# Editing a minibinder against a putative Entamoeba ADP-ribose pyrophosphatase

The target is a putative ADP-ribose pyrophosphatase from Entamoeba.

Target sequence: MEHHPLDSFKYCPKCGNNKFLIETFKSKKCSLCGFHYFYNPAAAVGVFILNERGELLVGKRSFEPAKNTLDLPGGFVDFGENGETAAIREIEEETGLQLEIKQLKYLFSLPNEYIFSGFKVSTMDMFFKCIVPNSLVKGKDDISELKWVDIKSLDPSLFGLQSISQAVKMFMKSFY

Starting binder: SEAEEEIERLLQQARALLEEHPRLSAFETYFIAQIIVQQALGGPLPDLGPEERRRFFRRLQEVVEEVEAAR

Here is the predicted structure of the unmutated complex.
């Protein structure tokens, strides 16, 4: 059964009335005050950070969805950022590495949907690659247990988010 | 009142959830907060009038802004 992305939005968030009606396949509009709300996928980034030994930096998800599965450094794009600046910010926040845009290579993007507190949340995930020295990297914020793993023996199914698992699979195929 | 107490409990619930997920974008933070409130209004909360819902949504926006400012 197909559902409208705003099915849970029964009342106009601006004026509170119950005339907040489907307007397009991804929007609702209040017939009383004219407030028009669209649902769009959020932009997110993920980064394949490799060292000179060909090892991939991975972490463990600290929160649902897919808690305790593997993850890549990354996060949502904030106001005023493009994918590269968001990737650089997320890498510094999570690993302490300070990178320049020229060190990033864009690879591909994937659509993603995940359940957050019972709701579908859609993202468009942009994936980047960088190669860093064997610097000491310590986990910060939402990623616990950062570690270097041998990419040759990595199992993409260990990544609990579908888009991340698919990205890892694609990366492993084209990287080699 | 009873409705005001329930609204405050819901706002506190939304705040707690948002604080558990500090990495959400501003858009996703607002979207998730709205879903929580919209589902409660369609479910266990007393039937509110439009004016009360408007105040509730305005209060929710304030909660979201406070959470964002603390990040």
């Amino acid at each position: 059964m197909e559902h409208h992305p705003l099915d849970s939005f029964k009342y106009c968030p601006k004026c509170g009335n119950n005339k907040f009606l489907i307007e397009t396949f991804k929007s609702k509009k209040c017939s009383l005050c004219g407030f028009h709300y669209f649902y769009n996928p959020a932009a997110a980034v993920g980064v394949f950070i490799l060292n000179e030994r060909g090892e991939l930096l991975v972490g463990k998800r600290s929160f649902e969805p897919a808690k305790n599965t593997l993850d890549l450094p990354g996060g949502f794009v904030d106001f005023g950022e493009n994918g590269e600046t968001a990737a650089i910010r997320e890498i510094e926040e999570e690993t302490g590495l300070q990178l320049e845009i020229k060190q990033l290579k864009y690879l591909f993007s994937l659509p993603n949907e995940y359940i957050f507190s019972g709701f579908k949340v859609s993202t468009m995930d942009m994936f980047f690659k960088c190669i860093v020295p064997n610097s000491l990297v310590k986990g910060k914020d939402d990623i616990s247990e950062l570690k270097w793993v041998d990419i040759k023996s990595l199992d993409p199914s260990l990544f609990g988010l579908q888009s991340i698992s698919q990205a890892v699979k694609m990366f492993m195929k084209s990287f080699y | 009142s009873e409705a005001e107490e329930e609204i405050e409990r819901l706002l506190q619930q939304a705040r707690a959830l948002l604080e558990e997920h500090p990495r959400l974008s501003a858009f996703e933070t607002y979207f998730i907060a709205q879903i929580i409130v919209q589902q409660a209004l369609g479910g266990p909360l007393p039937d509110l009038g439009p004016e009360e819902r408007r105040r509730f949504f305005r209060r929710l926006q304030e909660v979201v802004e406070e959470v964002e400012a603390a990040r």

All structures and binding outcomes here are computed predictions, not laboratory measurements.

## 1. What do Leu24→Met and Gln34→Val do to the starting binder?

Prediction: The pair is strongly deleterious, so the starting design remains the template, the best binder so far. Binder Leu24 originally rests against target Phe76 and Phe116, and binder Gln34 against target Phe9 and Pro13. The candidate has no reliable binding mode, and either edit could be responsible.

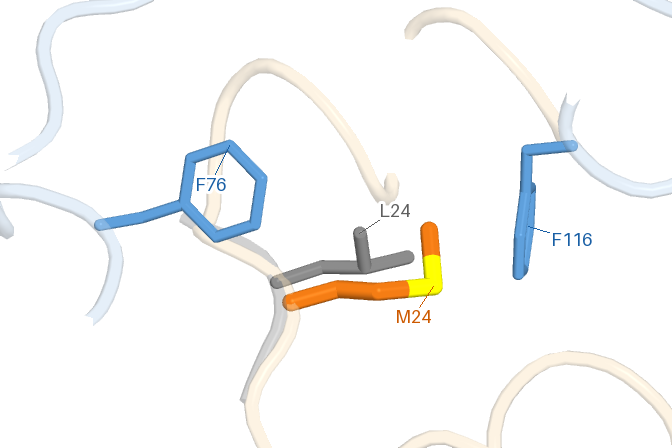
Leu24→Met near target Phe76 and Phe116, with the old side chain gray, the new one orange and target residues blue. Throughout, dashed lines are the polar contacts of just the one model drawn; the discussion ignores those that don't recur across predictions.

## 2. How do Arg23→His and Phe31→Gln fare?

Prediction: Together they destabilize the complex. Arg23 forms salt bridges with target Glu90, Glu94 and Asp142, whereas the shorter, mostly uncharged histidine just touches target Phe63. Phe31 meets target Phe9, Tyr37 and Tyr39, and glutamine keeps only the last. Both losses may matter.

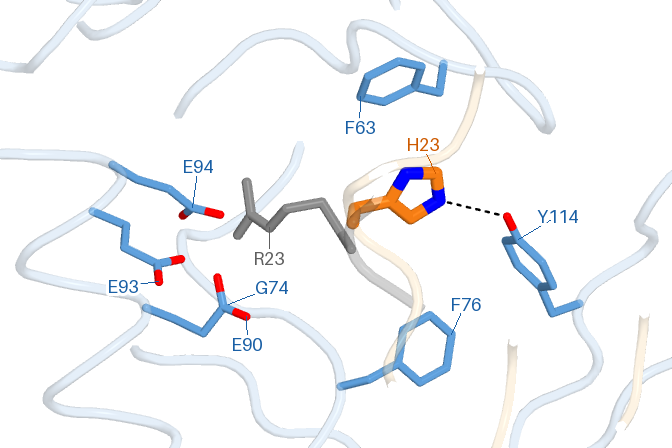
Arg23→His with target Phe63, Glu90 and Glu94.

## 3. What about Phe31→Leu with Arg54→Glu?

Prediction: This candidate is deleterious. Leu31 leaves the target's Phe9, Tyr37 and Tyr39 for its Phe116 and Phe119. In helix 3, Glu54 gives up arginine's contact with target Cys15, and binder Ile35 also loses target Phe9.

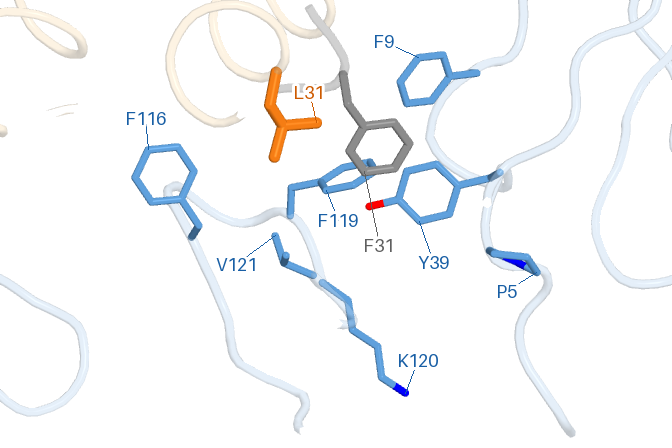
Phe31→Leu with target Phe9, Tyr39, Phe116 and Phe119.

## 4. What happens with Ser25→Leu?

Prediction: The edit greatly destabilizes the complex. Ser25 lies in the loop before helix 2, against target Phe76. Leucine yields no dependable docked structure, perhaps because this spot has room only for a small side chain.

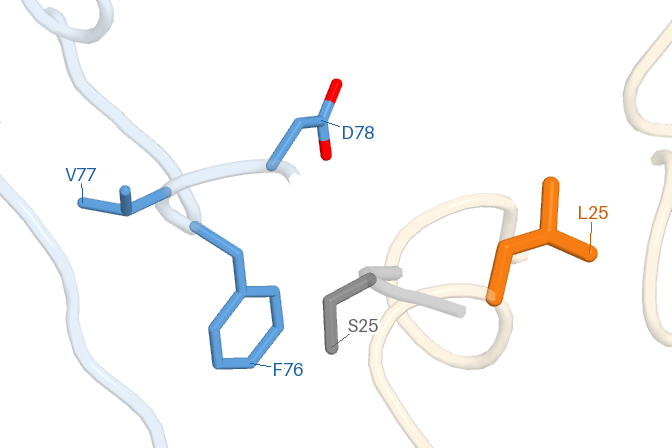
Ser25→Leu beside target Phe76, Val77 and Asp78.

## 5. How does Glu28→Phe affect the complex?

Prediction: It is strongly deleterious. Glu28, early in helix 2, touches target Ala42 and Phe76. Those neighbours are nonpolar, yet with phenylalanine the binder cannot be placed confidently. The rigid ring may be too bulky.

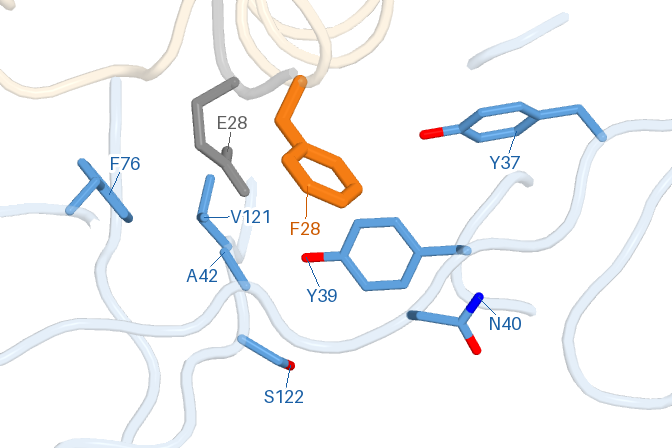
Glu28→Phe near target Ala42, Phe76 and Val121.

## 6. What is the effect of Phe57→Arg?

Prediction: The complex is sharply destabilized. From helix 3, Phe57 covers target Tyr11, Cys12, Pro13 and Gly16. Arginine leaves the binding mode uncertain, plausibly because a flexible, charged chain fits this uncharged loop poorly.

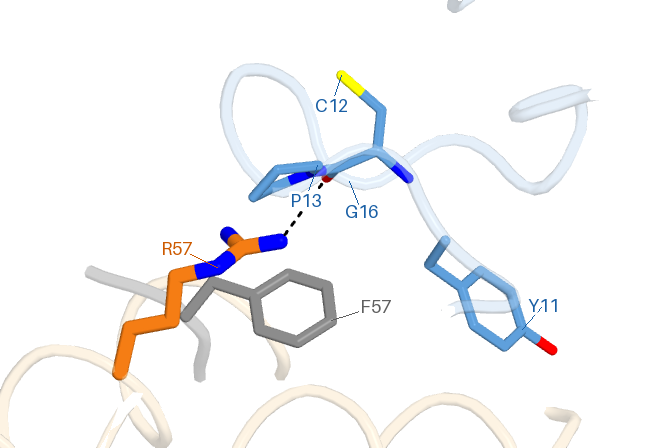
Phe57→Arg with target Tyr11, Cys12, Pro13 and Gly16.

## 7. What do Gln38→Val and Phe57→Leu do?

Prediction: They are highly deleterious. Gln38 lies against target Ser8, Phe9 and Tyr11 and hydrogen bonds to the backbone of target Lys10 and Tyr11. Valine's side chain cannot make such bonds, and leucine offers less surface than Phe57. No clear pose emerges to separate these effects.

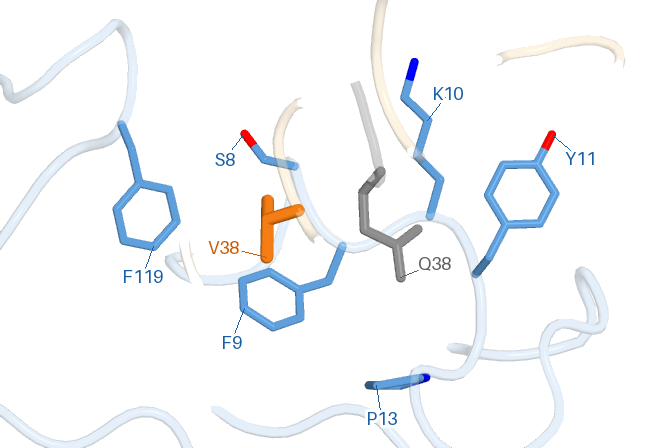
Gln38→Val near target Ser8, Phe9, Lys10 and Tyr11.

## 8. How does Phe31→Leu fare alone?

Prediction: It destabilizes the complex. Here Leu31 retains target Phe9 and Tyr39 but loses Tyr37, while binder Ser25 and Phe27 lose target Phe76 and Tyr39, respectively. Leucine seems not to fill this aromatic site as the ring does, which could account for candidate 3 without any effect from Arg54→Glu.

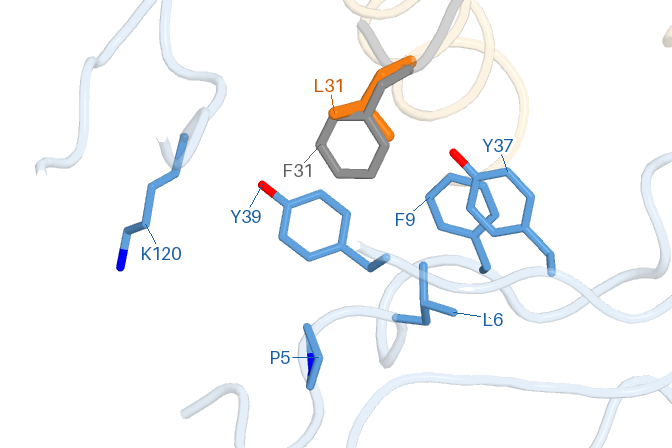
Phe31→Leu with target Phe9, Tyr37 and Tyr39.

## 9. And Phe31→Leu with Arg53→Glu?

Prediction: The combination is severely deleterious. Arg53 normally leans on target Tyr11 and Gly16 and hydrogen bonds to the latter's backbone. The candidate has no trustworthy pose. Since Phe31→Leu alone costs less, the charge reversal probably adds harm, perhaps by removing that bond.

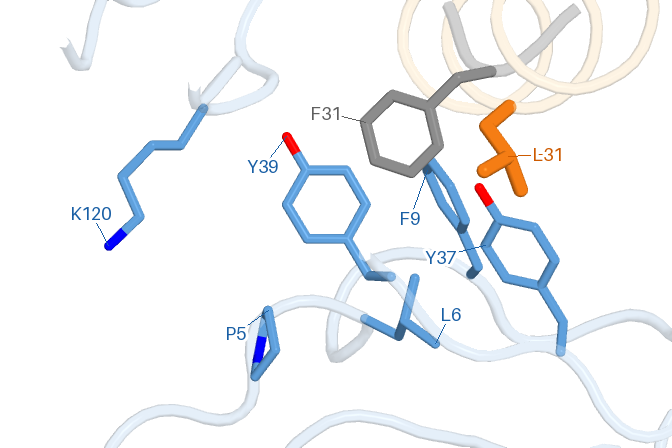
Phe31→Leu near target Phe9, Tyr37 and Tyr39.

## 10. What follows from Gln39→Arg?

Prediction: The edit is beneficial, and this candidate becomes the template. Like glutamine, Arg39 in helix 2 hydrogen bonds to target Ser8 and lies against target Phe119. Arginine's longer chain and flat end can suit an aromatic neighbour, but the unchanged contacts do not explain the gain.

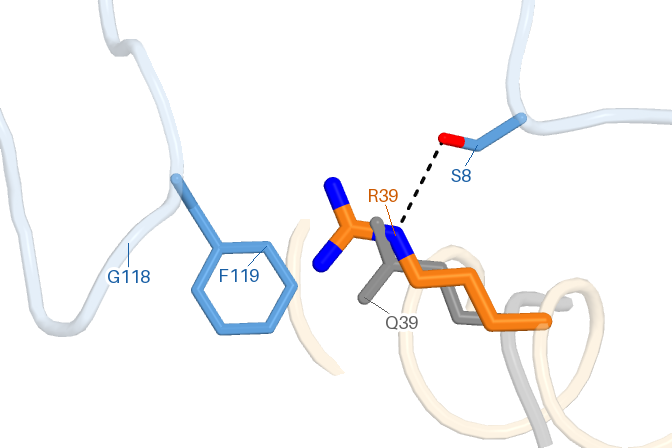
Gln39→Arg with target Ser8, Gly118 and Phe119.

## 11. What about Leu10→Val with Glu28→Val?

Prediction: The pair stabilizes the complex, and both edits enter the template. Position 10, in helix 1, makes no lasting target contact with either residue. Val28 keeps the template's contacts with target Phe76 and Val121 but drops Ala42, while binder Phe27 gains target Asn40.

A compact, uncharged side chain may suit this nonpolar spot better than glutamate or the bulky phenylalanine of candidate 5, though neither edit is tested alone.

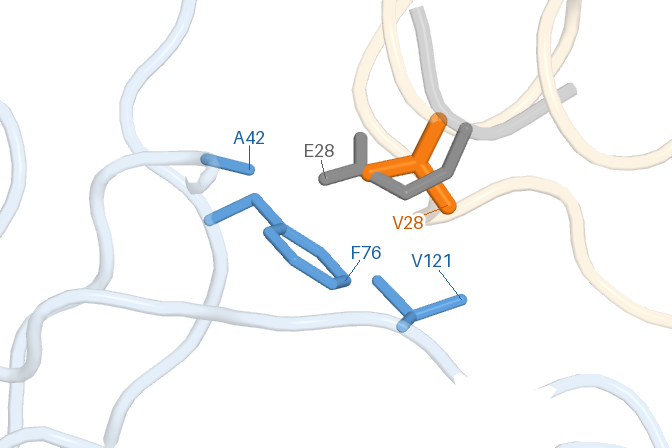
Glu28→Val with target Ala42, Phe76 and Val121.

## 12. How does Phe31→Glu fare?

Prediction: It is roughly neutral and is not kept. In this template, Phe31 touches target Phe9 and Tyr39. Glutamate trades that packing for a hydrogen bond to target Tyr37, which may compensate. A ring is therefore not the only option, although the template has changed since the leucine and glutamine candidates.

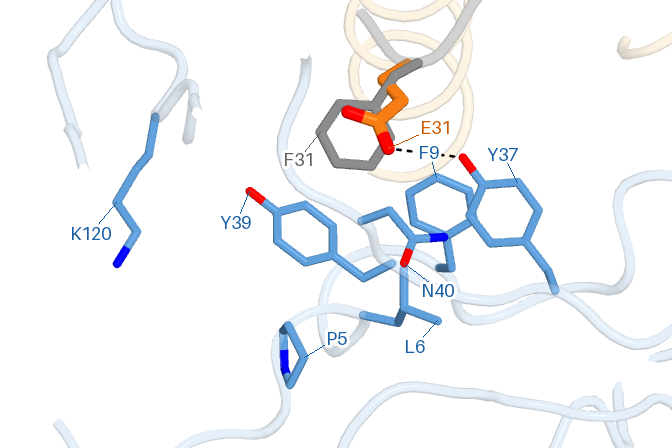
Phe31→Glu with target Phe9, Tyr37 and Tyr39.

## 13. What do Gln34→Trp, Gly42→Glu and Pro50→Gln do?

Prediction: The trio is beneficial and joins the template. Trp34 keeps target Phe9 and Pro13, and its broad ring also reaches target Tyr37. Where glycine only grazed target Tyr11, Glu42 rests against the oppositely charged target Lys10. Pro50 merely brushed the target's Cys15–Asn17 stretch, whereas Gln50 hydrogen bonds to the Cys15 backbone and sits against Gly16 and Asn17.

Binder Tyr30 loses target Tyr37, and binder Phe57 loses target Cys12. The new contacts presumably outweigh these losses, but no single edit can take the credit.

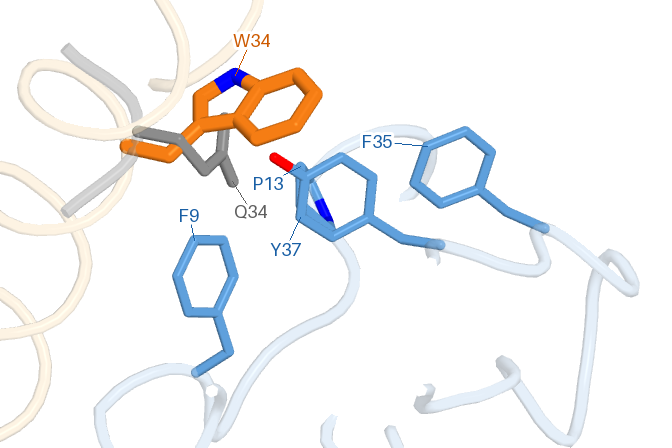
Gln34→Trp with target Phe9, Pro13, Phe35 and Tyr37.

## 14. What happens with Glu20→Ser and Phe57→Trp?

Prediction: The complex is strongly destabilized, and the template stands. Position 20 has no persistent target contact before or after. Trp57 keeps target Pro13 and gains packing and a backbone hydrogen bond with Cys12, but loses Tyr11. The larger ring may fit poorly, though an indirect effect of Ser20 cannot be excluded.

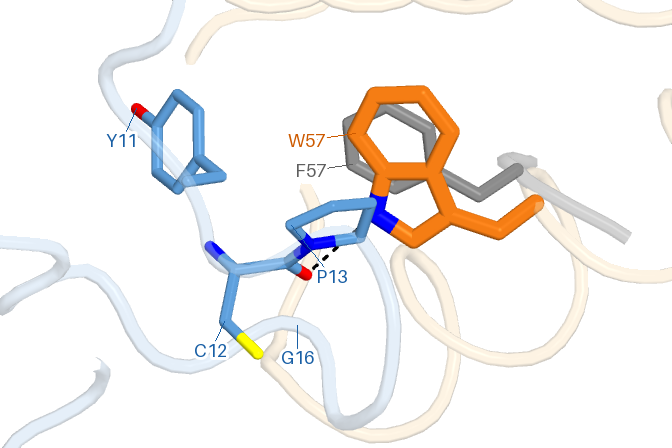
Phe57→Trp with target Tyr11, Cys12 and Pro13.

## 15. How do Leu24→Thr, Ile32→Trp and Glu42→Gln fare?

Prediction: The set is deleterious and is dropped. Thr24 holds target Phe76 but loses Phe116. Trp32 meets the same target residues as isoleucine: Phe116, Phe119 and Val121. Gln42 stays on target Lys10 and adds a hydrogen bond to the target's Ser8 backbone.

Elsewhere, binder Trp34 gains target Phe35, and binder Val28 loses target Val121. Reduced nonpolar packing, crowding or the lost charge could each contribute.

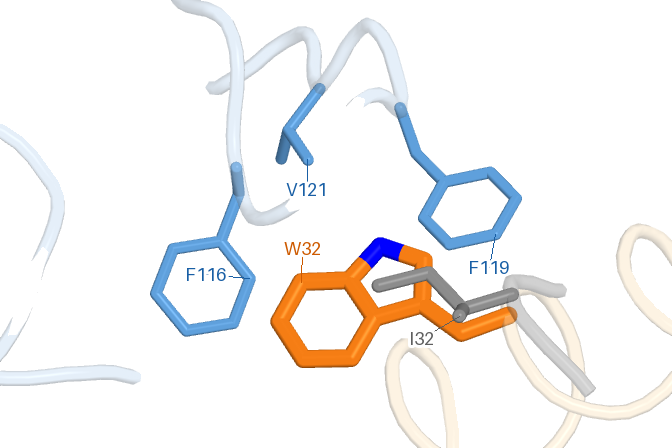
Ile32→Trp with target Phe116, Phe119 and Val121.

## 16. What is the effect of Phe27→Leu and Ile35→Leu?

Prediction: The pair is about neutral, leaving the template as it is. Position 27 moves from target Asn40 to Ala42, Leu35 preserves isoleucine's contacts with target Ser8, Phe9 and Phe119, and binder Phe31 gains target Val121. Both swaps retain hydrophobic character, which may explain the tolerance.

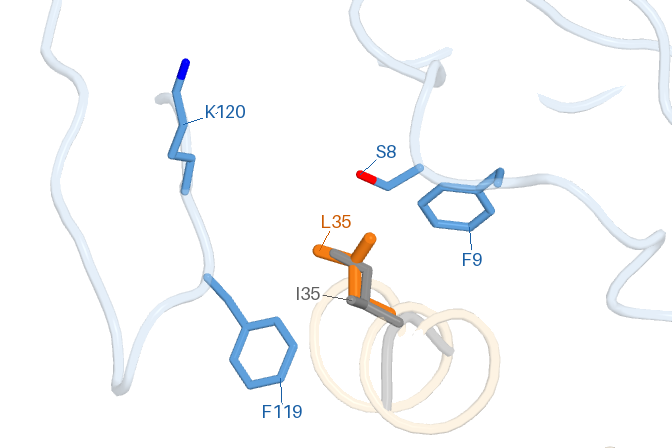
Ile35→Leu with target Ser8, Phe9 and Phe119.

## The final design

Candidate 13 is the best overall, carrying Leu10→Val, Glu28→Val, Gln34→Trp, Gln39→Arg, Gly42→Glu and Pro50→Gln. Its interface is confidently modelled, and it is predicted to bind far better than the starting design.

Final binder: SEAEEEIERVLQQARALLEEHPRLSAFVTYFIAWIIVQRALEGPLPDLGQEERRRFFRRLQEVVEEVEAAR

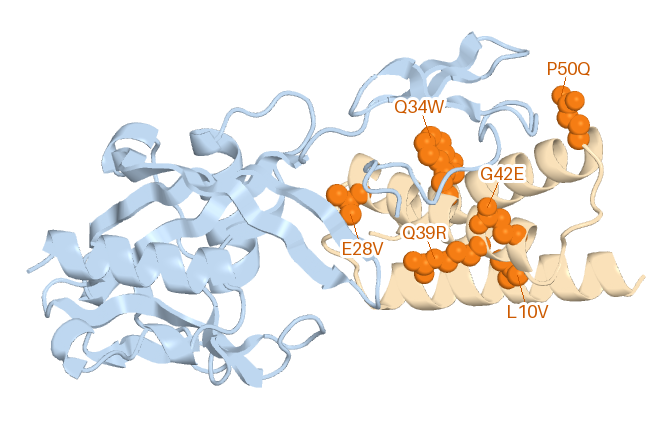
The final complex, with the target pale blue, the binder pale orange and side chains that differ from the start as orange spheres.

## What this target wants from a binder

The predictions favor nonpolar coverage of the target's aromatic residues, mainly from helix 2 and the loop before it. Binder Leu24, Val28 and Ile32 cover target Phe76, Phe116 and Val121, with a small Ser25 alongside. Phe31 and Trp34 meet target Phe9 and Tyr37, and Ile35 spans target Phe9 and Phe119. Glutamate appears tolerated at 31, as does leucine at 27 and 35 together.

Along the target's N-terminal loop, the favored design uses polar side chains that reach the backbone, Gln38, Gln50 and Arg53, plus Phe57 over target Tyr11 and Pro13. It also places Arg39 on target Phe119, Glu42 by target Lys10, and Arg23 against target Glu90 and Glu94. Of these choices, only Arg39 is shown to improve the prediction by itself.

The predictions argue against leucine at 25 or 31, phenylalanine at 28 and reversing the charge at 53. Every candidate that replaces Leu24, Gln38 or Phe57 also fares worse, though usually with other edits present. Hydrophobic character alone appears insufficient: size and shape have to match each site.